A phenylalanine in a loop between a helix and a strand marked the binding site on the target, a DUF2922 domain-containing protein from Domibacillus. The binder was a nanobody (VHH). Every structure and binding effect described here was predicted by computation, and none was measured.

Target sequence: MAKTLQLQFNTSEGGSASVTIDAPLEPVNAVTVQQAMDAIIASGVFISTTGSFISANKASLIDREVTEIL

Starting nanobody: QVQLQQSGGGLVQAGGSLRLSCAASGRISSNAIDGWFRQAPGKEREFVGGIGRKRDIATYADSVRGRFTISRDDAKATVYLQMNSLKPEDTAVYYCATFEFDRDGDDYTLYPIWGQGTQVTVSS

Residues were numbered sequentially along each chain, not by an antibody scheme. The binder's CDR3 loop paired its backbone with the target strand running from Ser16 to Asp22 and set side chains against the loop phenylalanine, target Phe46. CDR1, CDR2 and the framework met the neighbouring helix and loops. All replacements were made in the binder, each time in the best design so far, called the parent sequence.

The first design carried serine in place of Asp107, which hydrogen-bonded to target Ser18, and arginine in place of Tyr111, which grazed target Asp22. Through these replacements, predicted affinity rose, and both entered the parent sequence. Ser107 kept the hydrogen bond, and Arg111 only brushed Asp22. Binder Leu110 gained a backbone hydrogen bond to Asp22, while some packing on the target helix was lost. A more positive loop may have suited this acidic target, although neither replacement was tested alone.

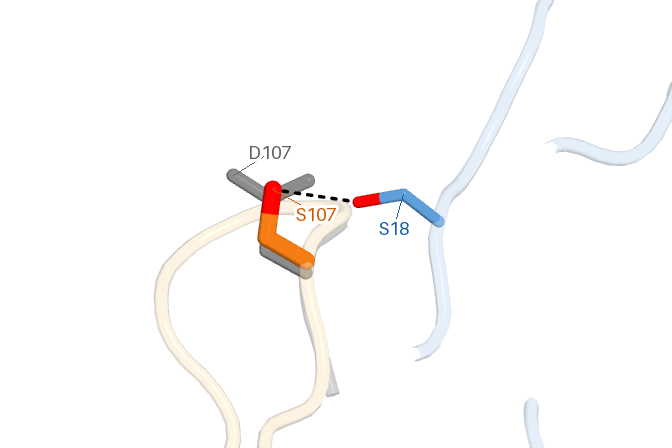
Serine in place of Asp107 is shown beside target Ser18, with the old side chain gray, the new one orange and the target blue. Only one of the repeated predictions is pictured each time, with dashes for its possible hydrogen bonds; only those that persist from model to model count as bonds in the text.

Asparagine in place of Thr109, which lightly touched target Thr20 and Asp22, was paired with isoleucine in place of Leu110, which packed against target Val19, Ile21 and Phe46 and made backbone hydrogen bonds with Thr20 and Asp22. In the model, the pair rendered the binder less sticky toward the target and was dropped. No reliable binding arrangement emerged. Isoleucine's branching near the backbone may have fitted poorly, but the asparagine could also have been responsible.

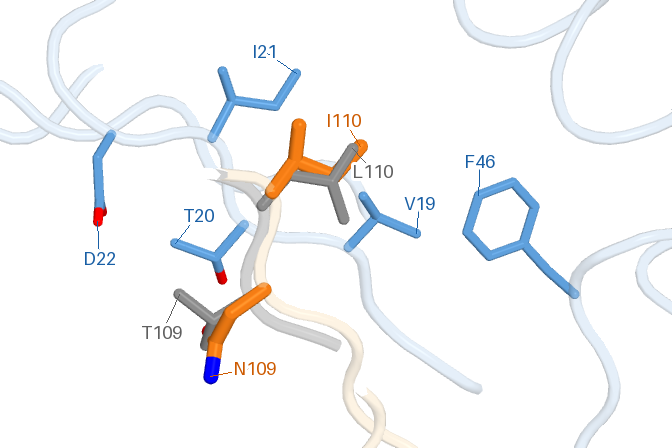
Isoleucine in place of Leu110 and asparagine in place of Thr109 are shown with target Val19 to Asp22 and Phe46.

Phenylalanine in place of Leu110, in the same hydrophobic patch, weakened predicted binding. The ring kept the leucine's partners and binder Arg45 gained a backbone hydrogen bond to target Thr32, but binder Ile33 and Phe101 lost contact with target Val45. The extra bulk probably disturbed nearby packing.

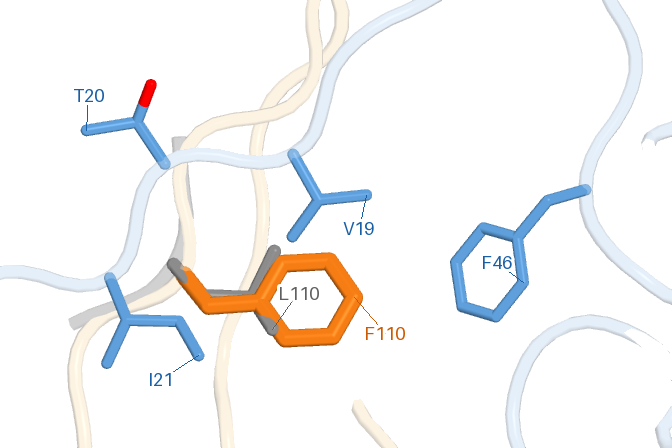
Phenylalanine in place of Leu110 is shown with target Val19, Thr20, Ile21 and Phe46.

Tyrosine in place of Ser107 changed a hydrogen-bond partner of target Ser18. Relative to the parent sequence, the computed interaction was neither clearly stronger nor weaker, and serine stayed. The tyrosine lay against Ser18, apparently trading the hydrogen bond for packing of similar worth.

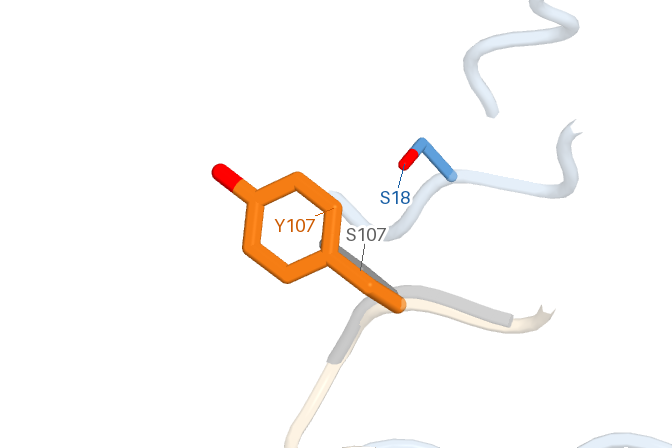
Tyrosine in place of Ser107 is shown beside target Ser18.

The next design had histidine in place of Pro112, which rested on target Ile21. In short, predicted binding was worse. The complex could not be modelled with confidence, perhaps because proline had both stiffened the loop and supplied a compact nonpolar contact.

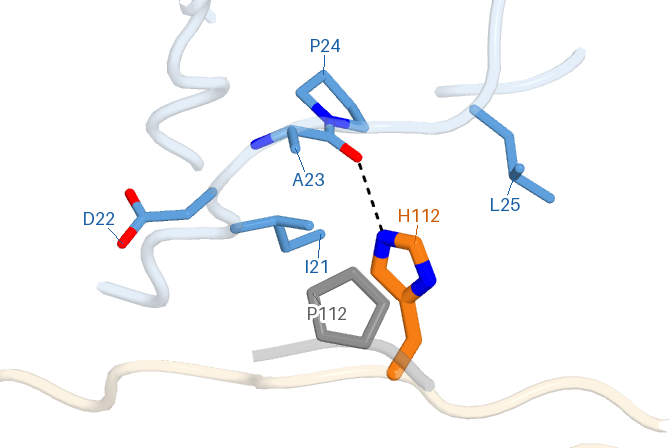
Histidine in place of Pro112 is shown with target Ile21 to Leu25.

Tryptophan in place of Phe101, which contacted target Val45 and Phe46, came with leucine in place of Thr109, which skimmed target Thr20 and Asp22. Against the parent sequence, these were predicted to leave the nanobody a better binder, and both were carried forward. Trp101 packed against Phe46 and Leu109 against Thr20. Binder Arg45 gained a backbone hydrogen bond to target Thr32, and binder Ile33 lost contact with Phe46. The broader ring and longer nonpolar chain may have covered the site more fully, though this design did not separate their effects.

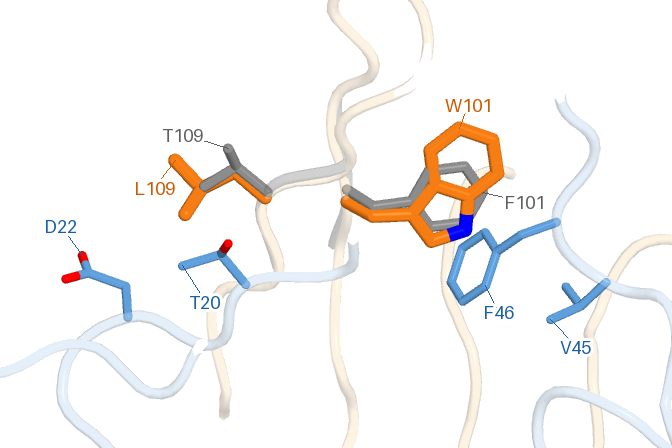
Tryptophan in place of Phe101 and leucine in place of Thr109 are shown with target Thr20, Asp22, Val45 and Phe46.

Tyrosine in place of Ser107 and threonine in place of Leu109 altered the partners of target Ser18 and Thr20, respectively. With the binder so modified, its predicted affinity fell. Tyr107 leaned on Ser18, whereas Thr109 scarcely reached the strand. Because the tyrosine had been about neutral earlier, the loss of leucine's packing was the likelier cause.

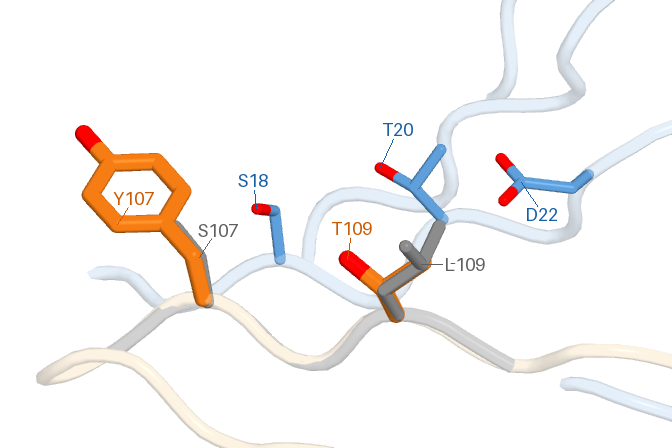
Threonine in place of Leu109 and tyrosine in place of Ser107 are shown with target Ser18, Thr20 and Asp22.

Valine was put in place of both Trp101, which lay on target Phe46, and Ser107, which hydrogen-bonded to target Ser18. This rendered the modelled binder far less sticky toward the target. No dependable complex was obtained. Valine was plausibly too short to stand in for the ring at position 101, although an effect at 107 could not be excluded.

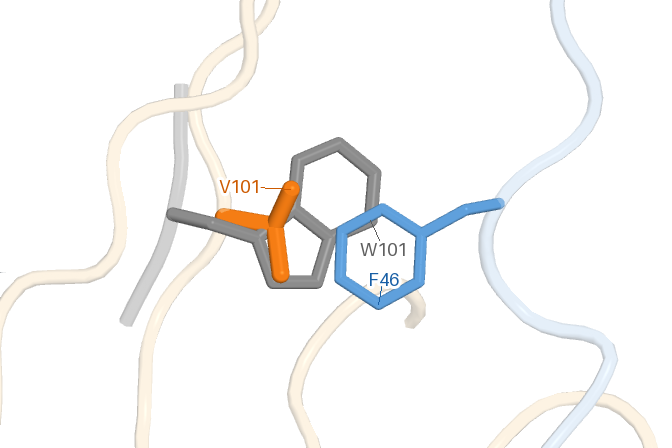
Valine in place of Trp101 is shown beside target Phe46.

Tyrosine in place of Asp104, a CDR3 residue without lasting target contact, improved predicted binding and joined the parent sequence. The tyrosine made no consistent contact either, so the contacts did not explain the gain. An effect on loop shape or net charge was possible.

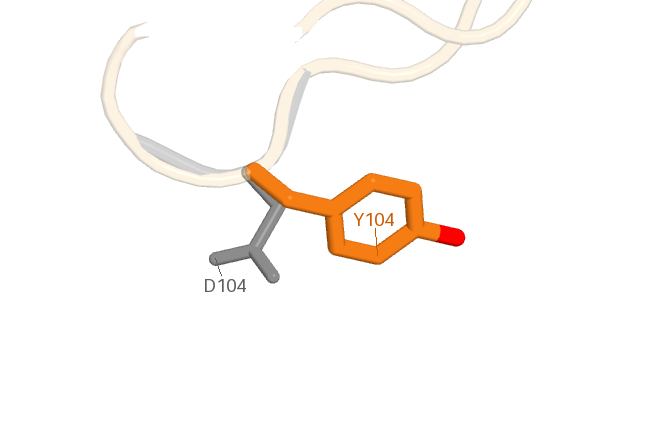
Tyrosine in place of Asp104 is shown with no target residue near enough to draw.

Serine was put in place of both Arg103, which brushed target Ile47, Ser48 and Thr49, and Leu110, which sat against target Val19, Ile21 and Phe46. Relative to the parent sequence, this made the predicted interaction far weaker. The binder could not be placed reliably. A small polar side chain at 110 would probably have left the hydrophobic patch uncovered, and losing the arginine may have added to the cost.

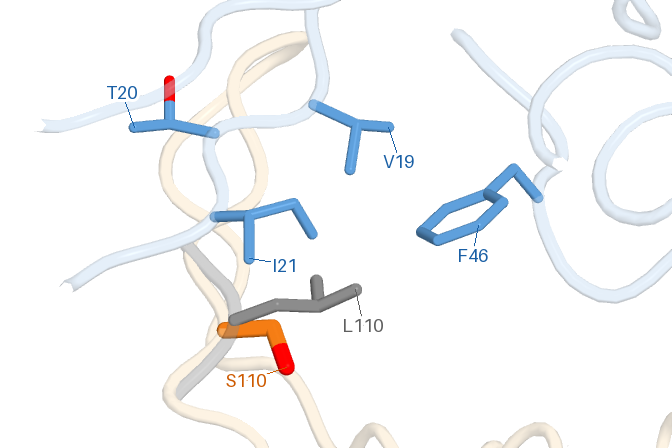
Serine in place of Leu110 is shown with target Val19, Thr20, Ile21 and Phe46.

Another design had phenylalanine in place of Tyr108. The tyrosine paired its backbone with target Ser18 and Thr20, packed against target Val19, Phe46 and Phe53, and hydrogen-bonded to the backbone of target Ile47. The prediction, in brief, was worse binding. Phenylalanine preserved the pairing and packing but lost the bond to Ile47. Binder Arg103 formed one there instead, which apparently did not make up for the missing hydroxyl.

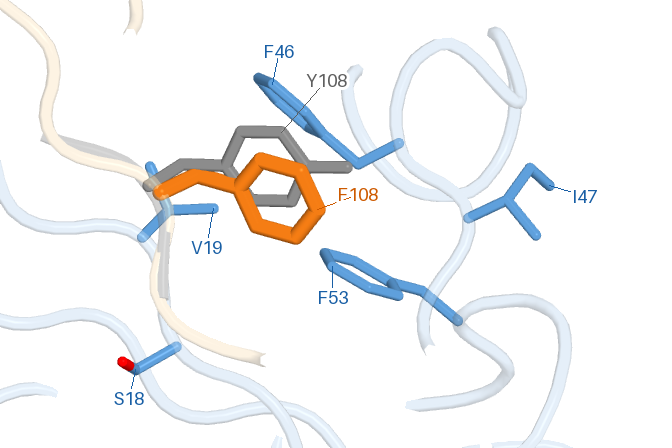
Phenylalanine in place of Tyr108 is shown with target Ser18, Val19, Phe46, Ile47 and Phe53.

Aspartate in place of Ser30, a CDR1 residue with no persistent target contact, was predicted to leave binding about equal to that of the parent sequence, and was not retained. The aspartate also stayed clear of the target, which probably made its charge unimportant.

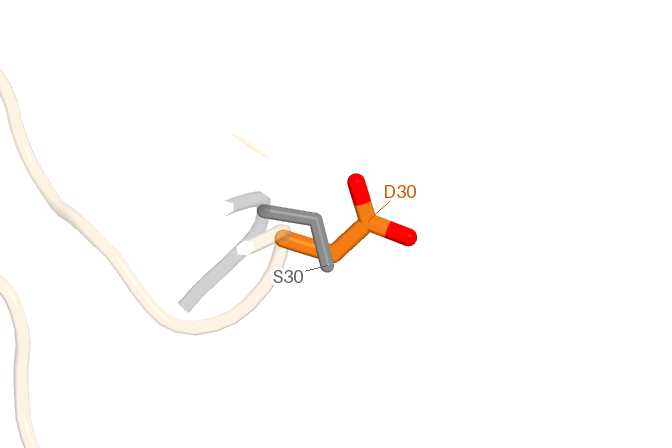
Aspartate in place of Ser30 is shown with no target residue near enough to draw.

Tyrosine in place of Phe99, which grazed target Ile21, was combined with asparagine in place of Asp106. The aspartate contacted target Ala17, Ser48 and Thr49, paired its backbone with target Ser18, and hydrogen-bonded to both the backbone and side chain of Thr49. Through these replacements, computed affinity fell sharply. No trustworthy arrangement was found. A carboxylate may have accepted the hydrogen bonds from Thr49 better than an amide could, but the added hydroxyl at 99 was another possible cause.

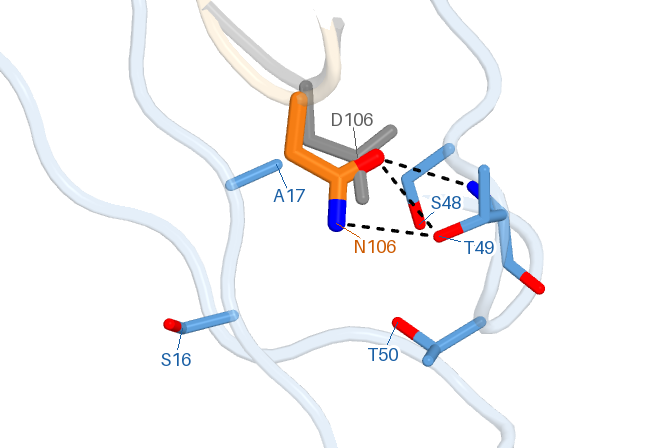
Asparagine in place of Asp106 is shown with target Ser16, Ala17 and Ser48 to Thr50.

Phenylalanine in place of Trp101 and threonine in place of Leu109 restored the starting residues opposite target Phe46 and Thr20. In the model, they rendered the binder much less sticky toward the target. Phe101 touched target Val45 and Phe46, binder Ile33 regained Phe46, and binder Arg103 settled on target Ile47, but Thr109 made only glancing contact. The added contacts seemingly could not compensate for the larger side chains that were lost.

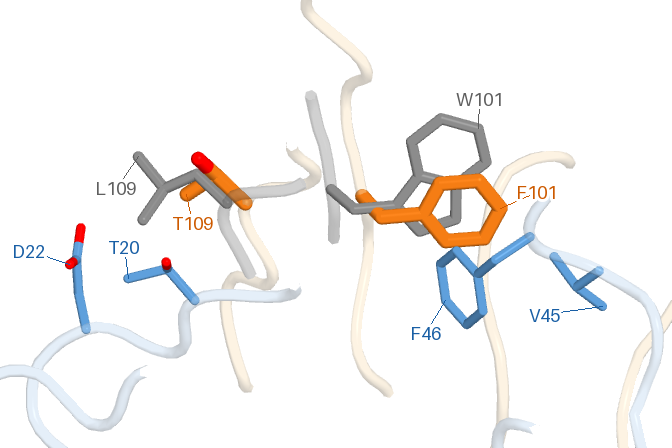
Phenylalanine in place of Trp101 and threonine in place of Leu109 are shown with target Thr20, Asp22, Val45 and Phe46.

Histidine in place of Leu110, the partner of target Val19, Ile21 and Phe46, greatly weakened predicted binding. The binder's position became uncertain. A polar ring probably matched this patch in neither shape nor chemistry.

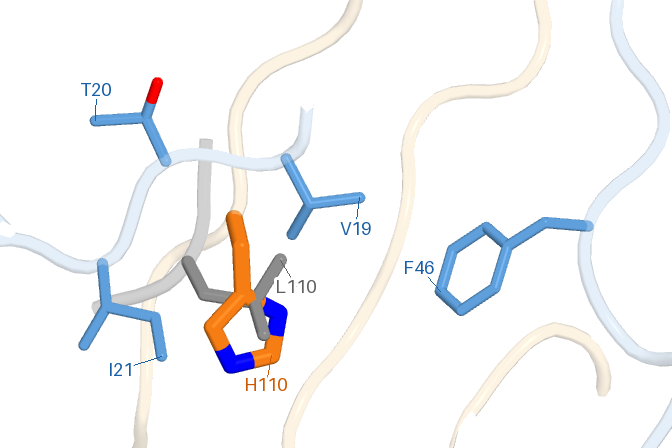
Histidine in place of Leu110 is shown with target Val19, Thr20, Ile21 and Phe46.

Tryptophan in place of Arg55, a CDR2 residue that touched target Gly44 and hydrogen-bonded to its backbone, accompanied phenylalanine in place of Leu110 at the hydrophobic patch. Relative to the parent sequence, the modelled interaction was far weaker. Trp55 lay on target Val45 without the hydrogen bond, and Phe110 kept the leucine's contacts. Binder Ile33 and Phe47 lost target Val45 and Ala39, respectively. Phe110 alone had cost less in an earlier parent sequence, which suggested that replacing Arg55 added to the penalty.

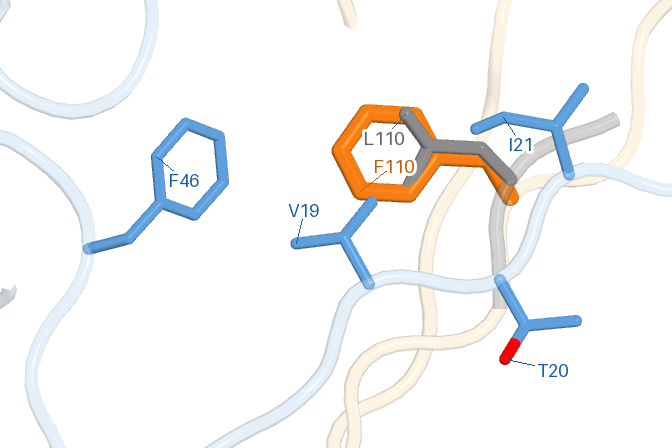
Phenylalanine in place of Leu110 is shown with target Val19, Thr20, Ile21 and Phe46.

Glutamine in place of Tyr108, whose ring met target Val19, Phe46 and Phe53, was tried with tyrosine in place of Pro112, which met target Ile21. In short, much worse binding was expected. No credible complex resulted. Losing the ring at 108 and adding bulk at 112 could each have disrupted the fit.

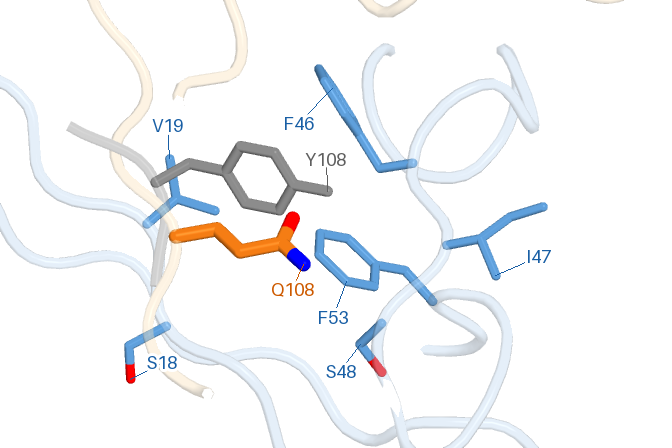
Glutamine in place of Tyr108 is shown with target Ser18, Val19, Phe46 to Ser48 and Phe53.

Threonine in place of Arg103 changed a residue that only skirted target Ile47, Ser48 and Thr49. Against the parent sequence, it was predicted to leave the nanobody a far poorer binder. Thr103 had no stable target contact, and binder Trp101 gained packing on target Val45. These small shifts did not explain so large a loss, which may have involved loop conformation or charge.

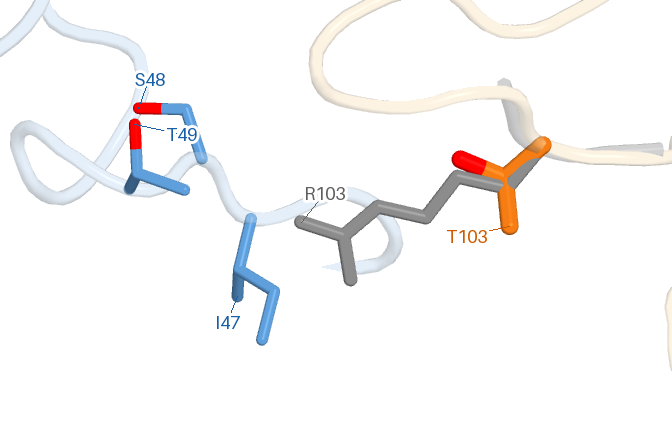
Threonine in place of Arg103 is shown with target Ile47, Ser48 and Thr49.

Threonine in place of Tyr108 altered the residue that packed among target Val19, Phe46 and Phe53 and hydrogen-bonded to target Ile47. Through this replacement, predicted affinity fell steeply. The binder took up no well-defined position. Threonine had a hydroxyl but was presumably too short to reach Ile47 or fill the space left by the ring.

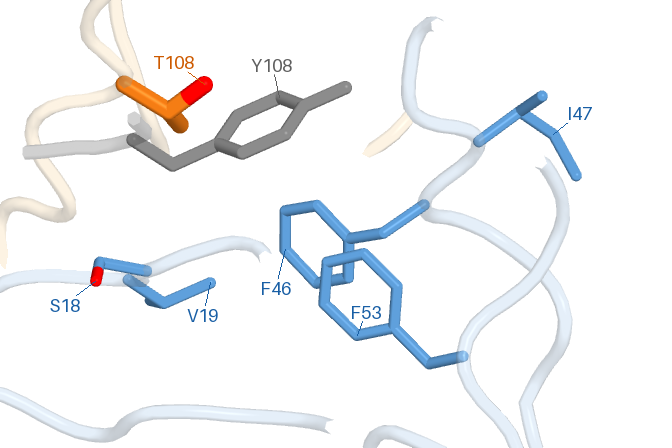
Threonine in place of Tyr108 is shown with target Ser18, Val19, Phe46, Ile47 and Phe53.

The best design overall carried tryptophan in place of Phe101, tyrosine in place of Asp104, serine in place of Asp107, leucine in place of Thr109 and arginine in place of Tyr111. It was predicted to bind far better than the starting nanobody, with moderate confidence in the modelled interface.

Final sequence: QVQLQQSGGGLVQAGGSLRLSCAASGRISSNAIDGWFRQAPGKEREFVGGIGRKRDIATYADSVRGRFTISRDDAKATVYLQMNSLKPEDTAVYYCATFEWDRYGDSYLLRPIWGQGTQVTVSS

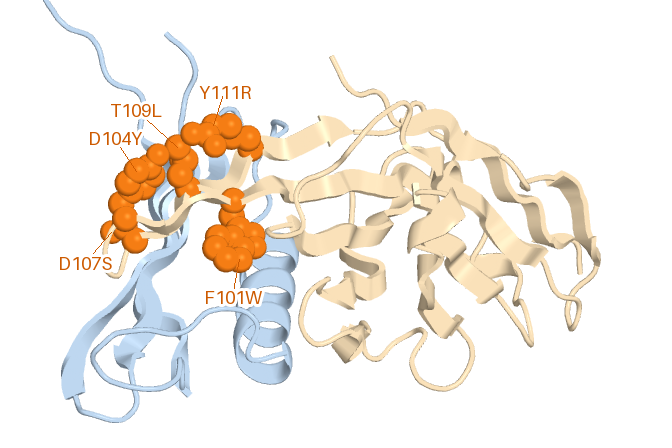
The whole final complex is shown with the target pale blue, the binder pale orange and the side chains that differ from the start as orange spheres.

The predictions favored a CDR3 that paired its backbone with the target strand through binder positions 106, 108 and 110 and covered the hydrophobic patch around target Phe46. They preferred tyrosine at 108, for both ring and hydroxyl, leucine at 110, proline at 112 and, despite its slight contacts, arginine at 103. Tyrosine outperformed aspartate at 104 without steadily touching the target, and position 107 accepted serine or tyrosine. Paired replacements gave less direct support to binder Trp101 and Leu109 for packing, Asp106 and Arg55 for hydrogen bonds to the target loop, and Ser107 together with Arg111. The changes to avoid, by these predictions, were polar or aromatic side chains at 110, loss of the ring or hydroxyl at 108, bulky rings at 112 and short polar residues at 103.